Interface changes in a minibinder against glutaredoxin

The starting design is a helical minibinder of 93 residues that rests its first two helices, and the loop between them, against its target, glutaredoxin. All structures and binding outcomes here are computed predictions, and none comes from an assay.

Target sequence: MSQVVVYSSDWCPYCMRAKALLEKKGVAFEEIKVDGKPQVRAEMAQKAGRTSVPQIWIGAKHIGGCDDLFALERAGKLDALLLV

Starting design: DDERELMRGFMAFSHWYNVHPGITLELQRRYDELSIEMTRMKKENGFSKKNVRRLLEKFEDAAPLFEEFFRDSPDGRRAMREFRDLLRRYVNR

Modelled complex:
């Protein structure tokens, strides 16, 4: 089972959607909140190449944001990534 | 109701903020001041006129930074304008 990490913010509709999909899959994930922590968001941006939230990793693989996660789901590729 | 309208307005502003490129440490600090207060008011049922006026003052103080940030984002500018108008109406009701 791959470790899933989600960088998120509380006032973020796309973050809510991304988390809901992972919850529907029954996947445990580590949520790293950027609220009140500008340095955490800067560190995320360094790793992701983007400042936007959400940003999602499955294991070492940077998935991207909400649209990227849902694209994998629509293509039928998300479940396999979560299991590896 | 008026509280739900404020929360929806902030959600829309926050959406466009969070997806727009170029968030700096300074801008994030100013945004955090707003989001922490909104979260506090929502959690503690504290949308008093006084609390919302304090939030409006913080928003207006930071507005030039957000206006520059959204200069090439019509959606961001609209969400910002709409949220500011909601805050002003709430304070003056």
């Amino acid at each position: 089972m791959s470790q899933v990490v989600v960088y998120s913010s509380d006032w973020c509709p796309y973050c809510m959607r991304a988390k809901a999909l992972l919850e529907k899959k029954g996947v445990a994930f580590e949520e790293i909140k950027v609220d009140g922590k500008p340095q955490v968001r800067a560190e995320m941006a360094q790793k992701a190449g983007r400042t936007s939230v959400p940003q999602i990793w499955i294991g070492a693989k940077h998935i991207g944001g909400c649209d990227d996660l849902f694209a994998l789901e629509r293509a039928g590729k998300l479940d396999a990534l979560l299991l590896v | 109701d008026d509280e739900r309208e404020l929360m929806r307005g902030f959600m829309a502003f926050s959406h466009w903020y969070n997806v727009h490129p170029g968030i700096t440490l300074e801008l994030q600090r100013r945004y955090d001041e707003l989001s922490i207060e909104m979260t506090r008011m929502k959690k503690e049922n504290g949308f008093s006129k006084k609390n919302v006026r304090r939030l409006l003052e913080k928003f207006e103080d930071a507005a030039p930074l957000f206006e520059e940030f959204f200069r090439d984002s019509p959606d961001g500018r609209r969400a910002m304008r709409e949220f500011r108008d909601l805050l002003r109406r709430y304070v003056n009701r």

The binder surrounds Trp11, in a loop of the target, with Met7, Phe10, Met11 and Ser14 from helix 1 and Met38, Thr39 and Lys42 from helix 2. Further along, helix 1 meets target Pro13, Tyr14 and Val53, the connecting loop touches target Thr51, and helix 2 covers target Pro38. Binder Asn18 and Gln28 both hydrogen bond to target Arg41.

Step 1 changes binder isoleucine 23 to glutamate, glutamine 28 to tyrosine and tyrosine 31 to methionine. With these in place, predicted binding falls sharply. In the starting design, loop residue Ile23 lies against target Thr51, while on helix 2 Gln28 touches target Pro38 and bonds to Arg41, and Tyr31 only grazes the target. The variant cannot be placed reliably, so its contacts are unknown. The starting design remains the running best.

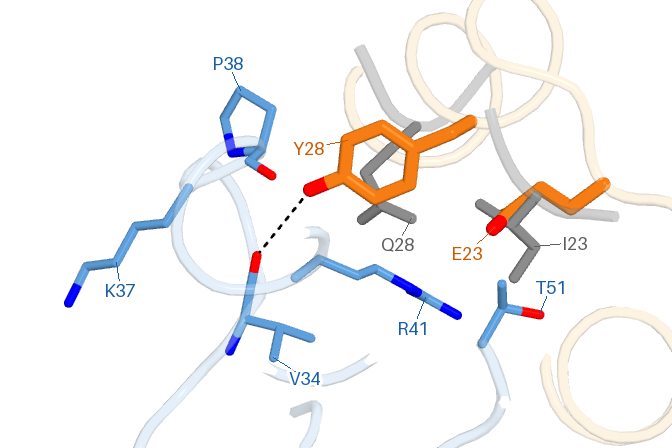
Glutamine 28 to tyrosine and isoleucine 23 to glutamate, with old side chains gray, new ones orange and target residues, including Pro38, Arg41 and Thr51, blue. Each close-up shows one of several predicted models, with close polar atoms joined by dashes; the discussion ignores those that don't recur across predictions.

Step 2 changes binder valine 19 to glutamine, serine 73 to asparagine and arginine 89 to lysine. If these replacements are made, binding is likely to be better. Gln19, on helix 1, keeps valine's contact with target Tyr14, and its longer, polar side chain adds a hydrogen bond to the backbone of target Val53. The backbone of binder Gly22 also gains a bond to target Thr51. Positions 73 and 89 make no lasting target contact, so Gln19 is the plausible contributor, though it is not tested alone. All three are carried forward.

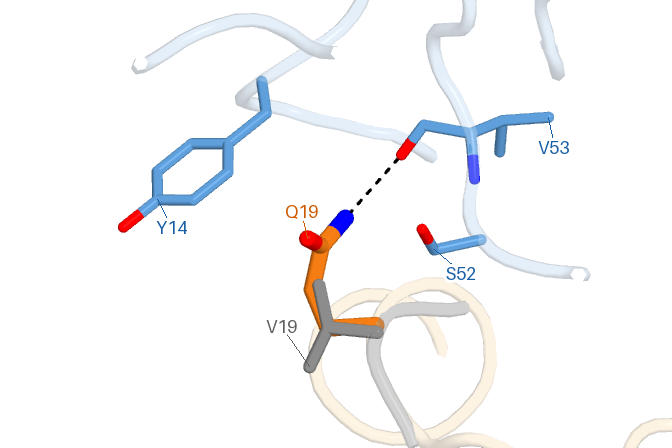
Valine 19 to glutamine, beside target Tyr14, Ser52 and Val53.

Step 3 changes binder histidine 15 to phenylalanine, asparagine 18 to glutamate and proline 21 to aspartate. When it comes to this set, modelled binding gets worse. On helix 1, Phe15 covers target Pro13 and Tyr14 as histidine does, and Glu18 turns the hydrogen bond with target Arg41 into a salt bridge while adding a bond to Ser9. In the loop, Asp21 gains contact with target Arg50 and hydrogen bonds to Thr51. These gains do not explain the decline, although stripping water from the new charges may cost more than they return. The set is dropped.

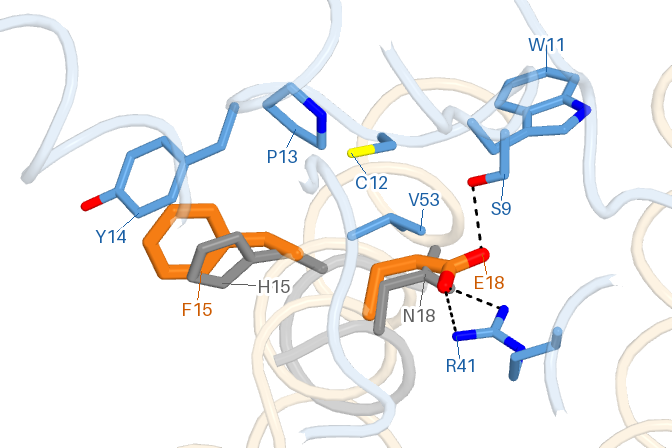
Asparagine 18 to glutamate and histidine 15 to phenylalanine, with target Ser9, Pro13, Tyr14, Arg41 and Val53.

Step 4 changes binder phenylalanine 10 to valine, asparagine 18 to phenylalanine and lysine 42 to serine. The predicted effect on binding, judged against the running best, is a large reduction. No dependable arrangement of the complex emerges, and nothing is kept. Phe10 and Lys42 flank target Trp11, which shorter side chains may leave exposed. A phenyl ring at 18 also cannot supply asparagine's hydrogen bond to target Arg41 and may crowd the site.

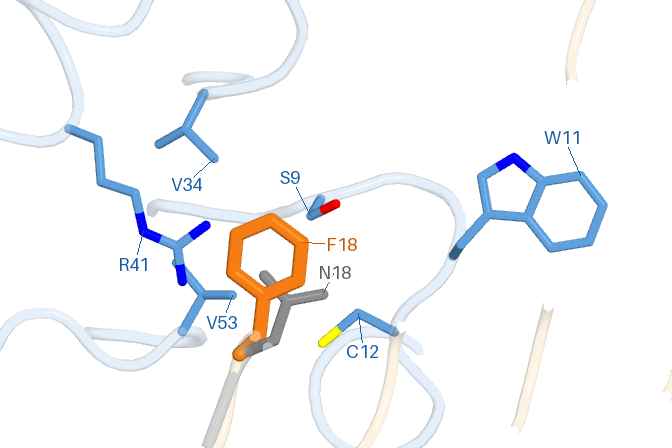
Asparagine 18 to phenylalanine, laid onto the earlier design's pose, with target Trp11, Arg41 and Val53.

Step 5 changes binder methionine 7 to leucine and glutamine 28 to alanine. From what the model says, the pair likely diminishes binding. Leu7 still touches target Trp11, although binder Lys42 no longer does. Ala28 stays against target Pro38 but has neither the reach nor the amide to engage Arg41. That lost polar contact is a reasonable suspect, and the pair is set aside.

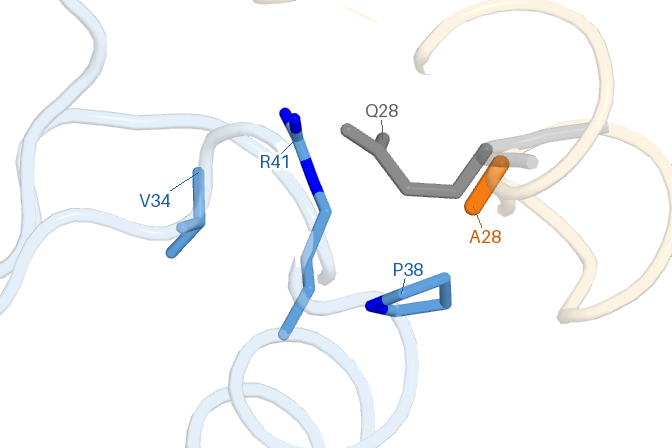
Glutamine 28 to alanine, near target Val34, Pro38 and Arg41.

Step 6 changes binder methionine 11 to tryptophan, histidine 15 to tyrosine and histidine 20 to tyrosine. With these in place, computed binding falls steeply. The new tryptophan keeps methionine's contacts with target Trp11, Pro13 and Met16 and adds Cys12. Binder Tyr15 gains a hydrogen bond to target Tyr14, while position 20 still only brushes target Thr51. Binder Met7, however, leaves target Trp11. The larger rings may disturb the seating of helix 1, but the contacts do not account for so large a drop. The running best stands.

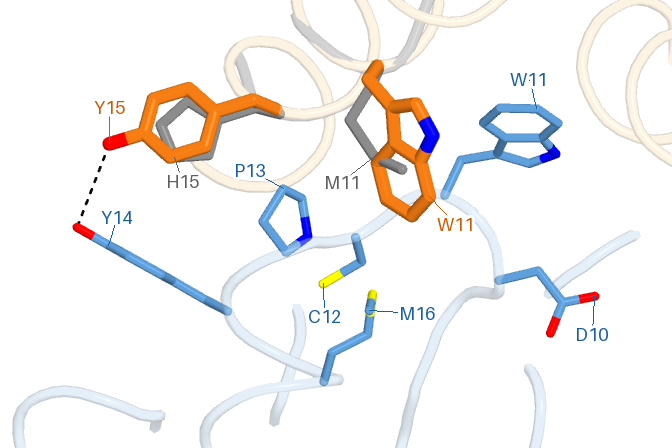
Methionine 11 to tryptophan and histidine 15 to tyrosine, with target Trp11, Cys12, Pro13, Tyr14 and Met16.

Step 7 changes arginine 29 to methionine and threonine 39 to histidine, both on binder helix 2. If they are made, binding is expected to be much poorer. Met29 retains the contact with target Pro38. His39 loses threonine's hydrogen bond to target Trp11 and hardly meets that residue, and binder Met7 and Lys42 lose touch with it too. This suggests that a small hydroxyl suits the pocket around the indole better than a ring does. Neither replacement is kept.

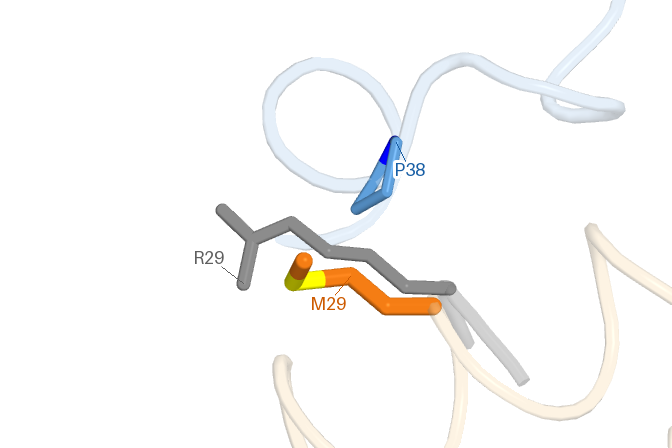
Arginine 29 to methionine, next to target Pro38.

Step 8 changes binder glycine 22 to serine and arginine 29 to tryptophan. For this pair, predicted binding gets much worse. Ser22 preserves the loop's backbone hydrogen bond to target Thr51, its neighbors at 20 and 21 add their own, and Trp29 still rests on target Pro38. The contacts leave the result unexplained. The loop may need glycine's backbone freedom, or position 29 may favor arginine's charge. The pair is discarded.

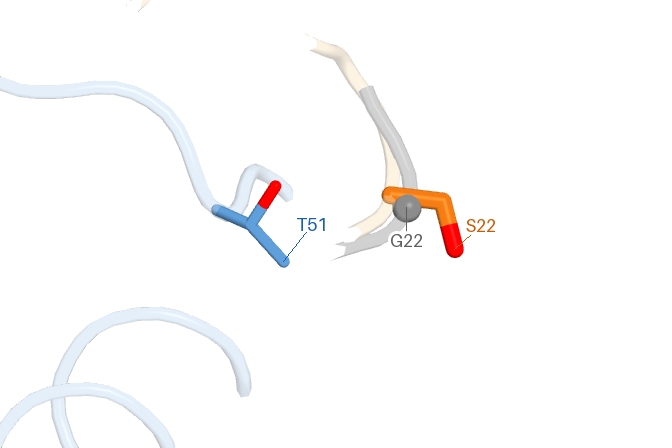
Glycine 22 to serine, beside target Thr51.

Step 9 changes binder methionine 11 to isoleucine, proline 21 to aspartate and methionine 38 to arginine. Judged against the running best, the computed effect is a large reduction in binding. Ile11 holds on to target Trp11 but no longer reaches Pro13 or Met16. Binder Phe10 and Ser14 come away from target Trp11, and binder His15 from target Pro13, so the shorter, branched side chain may seat helix 1 poorly. Asp21 again bonds to target Thr51, and Arg38 stays on target Trp11, bringing a charge beside it. None is retained.

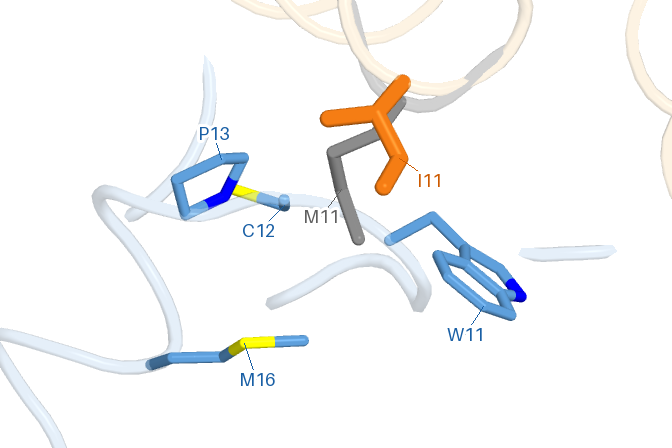
Methionine 11 to isoleucine, with target Trp11, Cys12, Pro13 and Met16.

Step 10 changes arginine 29 to phenylalanine, aspartate 32 to isoleucine and lysine 42 to tyrosine along binder helix 2. According to the model, this likely weakens binding greatly. The variant has no trustworthy placement and is dropped. In the running best, Arg29 touches target Pro38, Lys42 touches target Trp11, and Asp32 hydrogen bonds to the backbone of target Gly36. Isoleucine removes a possible repulsion from nearby target Asp35, but its side chain cannot make that bond.

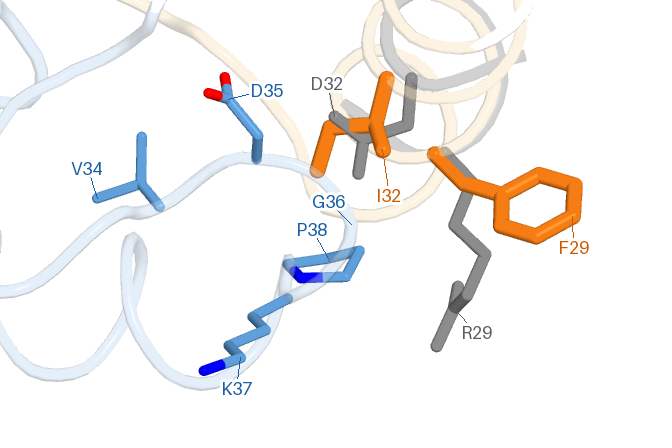
Aspartate 32 to isoleucine and arginine 29 to phenylalanine, laid onto the earlier design's pose, with target Asp35, Gly36 and Pro38.

Step 11 changes binder serine 14 to phenylalanine and arginine 29 to valine. With both in place, predicted binding falls. Where serine touches only target Trp11, Phe14 also reaches Ser9, Cys12 and Val53. However, binder His15 loses target Pro13 and Tyr14, and the backbone pairing of binder Asn18 with target Val53 gives way to a different hydrogen bond. Val29 stays on target Pro38. The ring may wedge part of helix 1 away, and the pair is not kept.

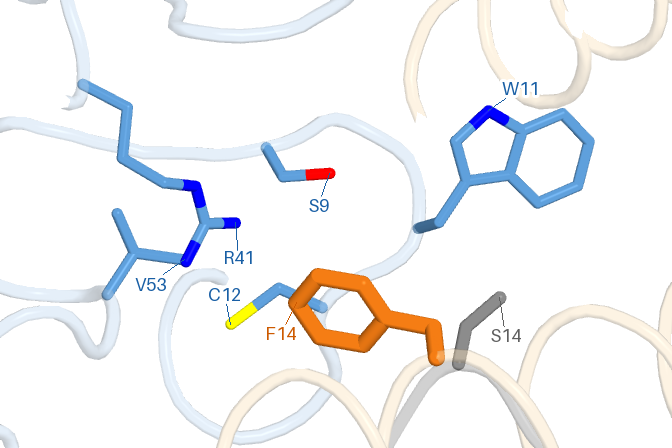
Serine 14 to phenylalanine, among target Ser9, Trp11, Cys12 and Val53.

Step 12 changes binder leucine 25 to tyrosine and glutamate 68 to lysine. If these are made, binding is likely to be better. Leucine, early in helix 2, contacts target Pro38, whereas tyrosine spans both Pro38 and Gln39. Aromatic rings often stack well on proline, which may help here. Position 68, on helix 3, has no persistent target contact, though an effect of its charge reversal cannot be excluded. Both join the running best.

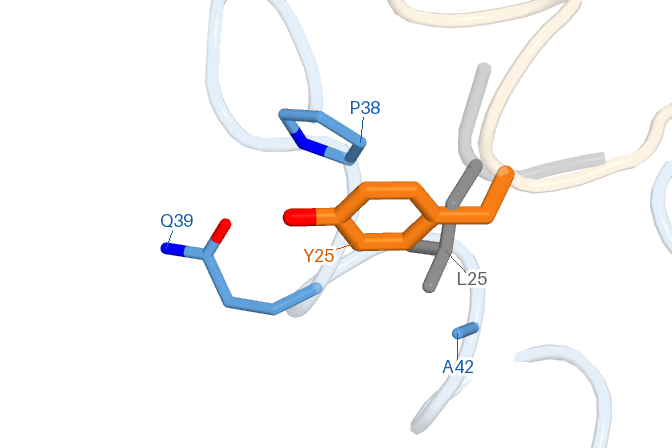
Leucine 25 to tyrosine, with target Pro38, Gln39 and Ala42.

Step 13 changes binder methionine 7 to glutamate and histidine 20 to glycine. When it comes to this pair, modelled binding gets better. Glu7 lies against target Trp11 as methionine does, presumably through the carbons of its side chain. Histidine only skims target Thr51, but Gly20 forms a backbone hydrogen bond to it, perhaps because glycine lets the loop turn closer. Binder Asn18 also gains a bond to the backbone of target Trp11. Both replacements are carried forward, with their separate shares unknown.

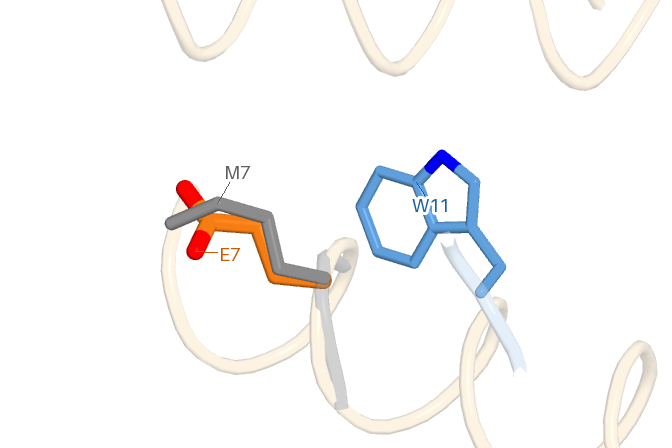
Methionine 7 to glutamate, beside target Trp11.

Step 14 changes binder tyrosine 25 to aspartate and glutamine 28 to aspartate. The predicted effect, relative to the running best, is a large loss of binding. Asp25 gives up target Pro38 and Gln39. Asp28 forms a salt bridge with target Arg41 but also leaves Pro38. The hydrogen bonds from binder Asn18 to target Trp11 and from binder Gly22 to target Thr51 disappear. A charge pair apparently cannot make up for these losses, and the variant is dropped.

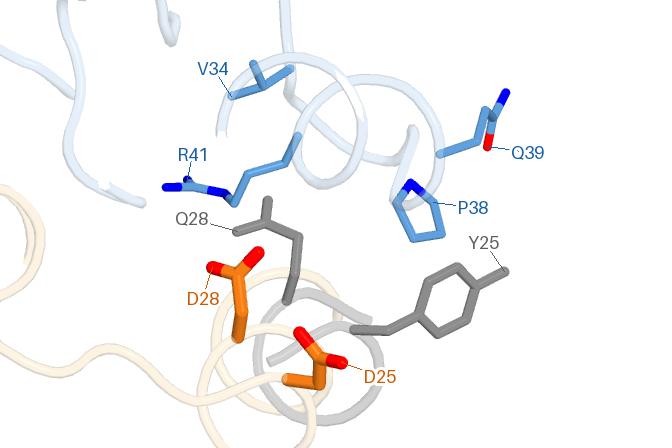
Glutamine 28 to aspartate and tyrosine 25 to aspartate, with target Pro38, Gln39 and Arg41.

Step 15 changes binder tyrosine 25 to glutamate and arginine 29 to glycine. From what the model says, this likely diminishes binding. Glu25 keeps target Pro38 and trades Gln39 for Ala42, while binder Asn18 loses its bond to target Trp11. Arg29 by now makes only glancing contact with target Pro38, as does glycine. Losing the aromatic surface may matter, and glycine may also loosen helix 2. Neither is kept.

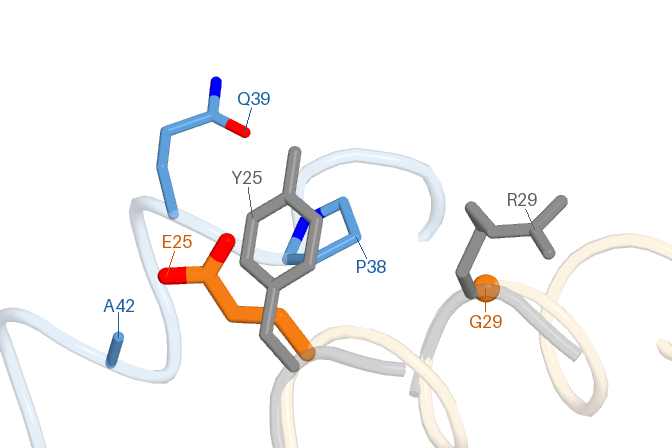
Tyrosine 25 to glutamate and arginine 29 to glycine, near target Pro38, Gln39 and Ala42.

Step 16 changes binder glycine 22 to glutamine, isoleucine 23 to glutamine and threonine 39 to leucine. With these in place, computed binding falls a long way. The variant's position on the target is uncertain, so only the old contacts offer clues. Gly22 and Ile23 make backbone hydrogen bonds to target Thr51, and Ile23 also leans on target Arg41. Glutamines may reshape this loop, and leucine lacks the hydroxyl that lets Thr39 bond to target Trp11. The running best is unchanged.

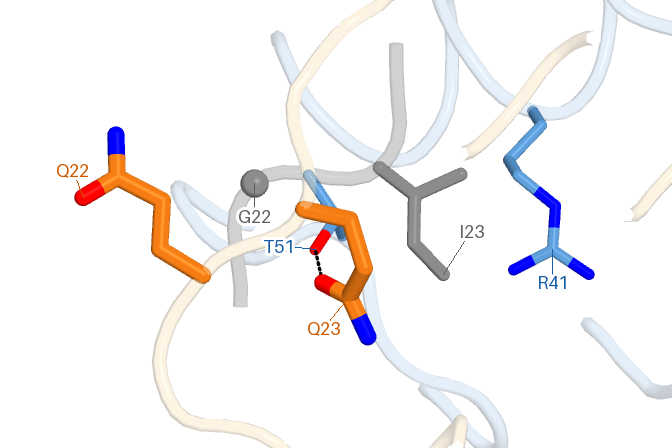
Isoleucine 23 to glutamine and glycine 22 to glutamine, with target Arg41 and Thr51.

The best design overall is the one from step 13. It carries Glu7, Gln19, Gly20, Tyr25, Lys68, Asn73 and Lys89, has a confidently modelled interface, and is predicted to bind far better than the start.

Final design: DDERELERGFMAFSHWYNQGPGITYELQRRYDELSIEMTRMKKENGFSKKNVRRLLEKFEDAAPLFEKFFRDNPDGRRAMREFRDLLRKYVNR

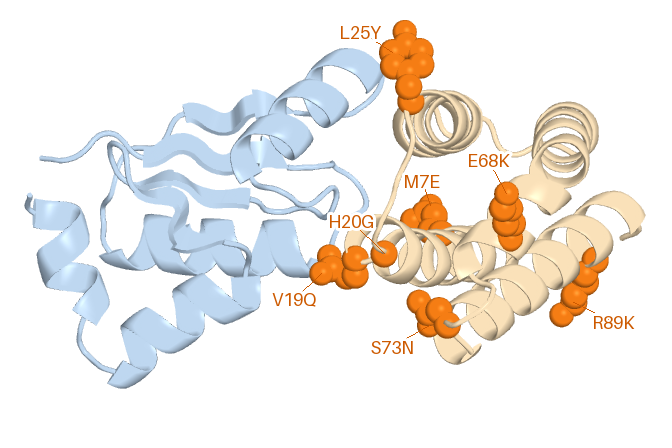
The whole final complex, with the target pale blue, the binder pale orange and side chains that differ from the start as orange spheres.

The predictions favor a binder that encloses target Trp11 with Phe10, a flexible Met11, a small Ser14, Met38, a hydrogen-bonding Thr39 and a long Lys42, while position 7 accepts glutamate. They favor neutral amides at binder positions 18, 19 and 28 to engage target Arg41 and the backbone of Val53, with His15 over target Pro13 and Tyr14. In the binder's loop, glycines at 20 and 22 and isoleucine at 23 present backbone to target Thr51. On helix 2, an aromatic at 25 covers target Pro38 and Gln39, and Asp32 bonds to target Gly36.

Because every step combines replacements, the cautions are inferences. Predicted binding is poorer in designs with larger rings at binder positions 11, 14, 15 or 18, isoleucine at 11, acids at 18, 21, 23, 25 or 28, or any tested substitute for Gly22, Arg29, Thr39 or Lys42. Salt bridges to target Arg41 and added contacts are no assurance of a gain, and the favored designs extend the interface while keeping the enclosure of target Trp11 intact.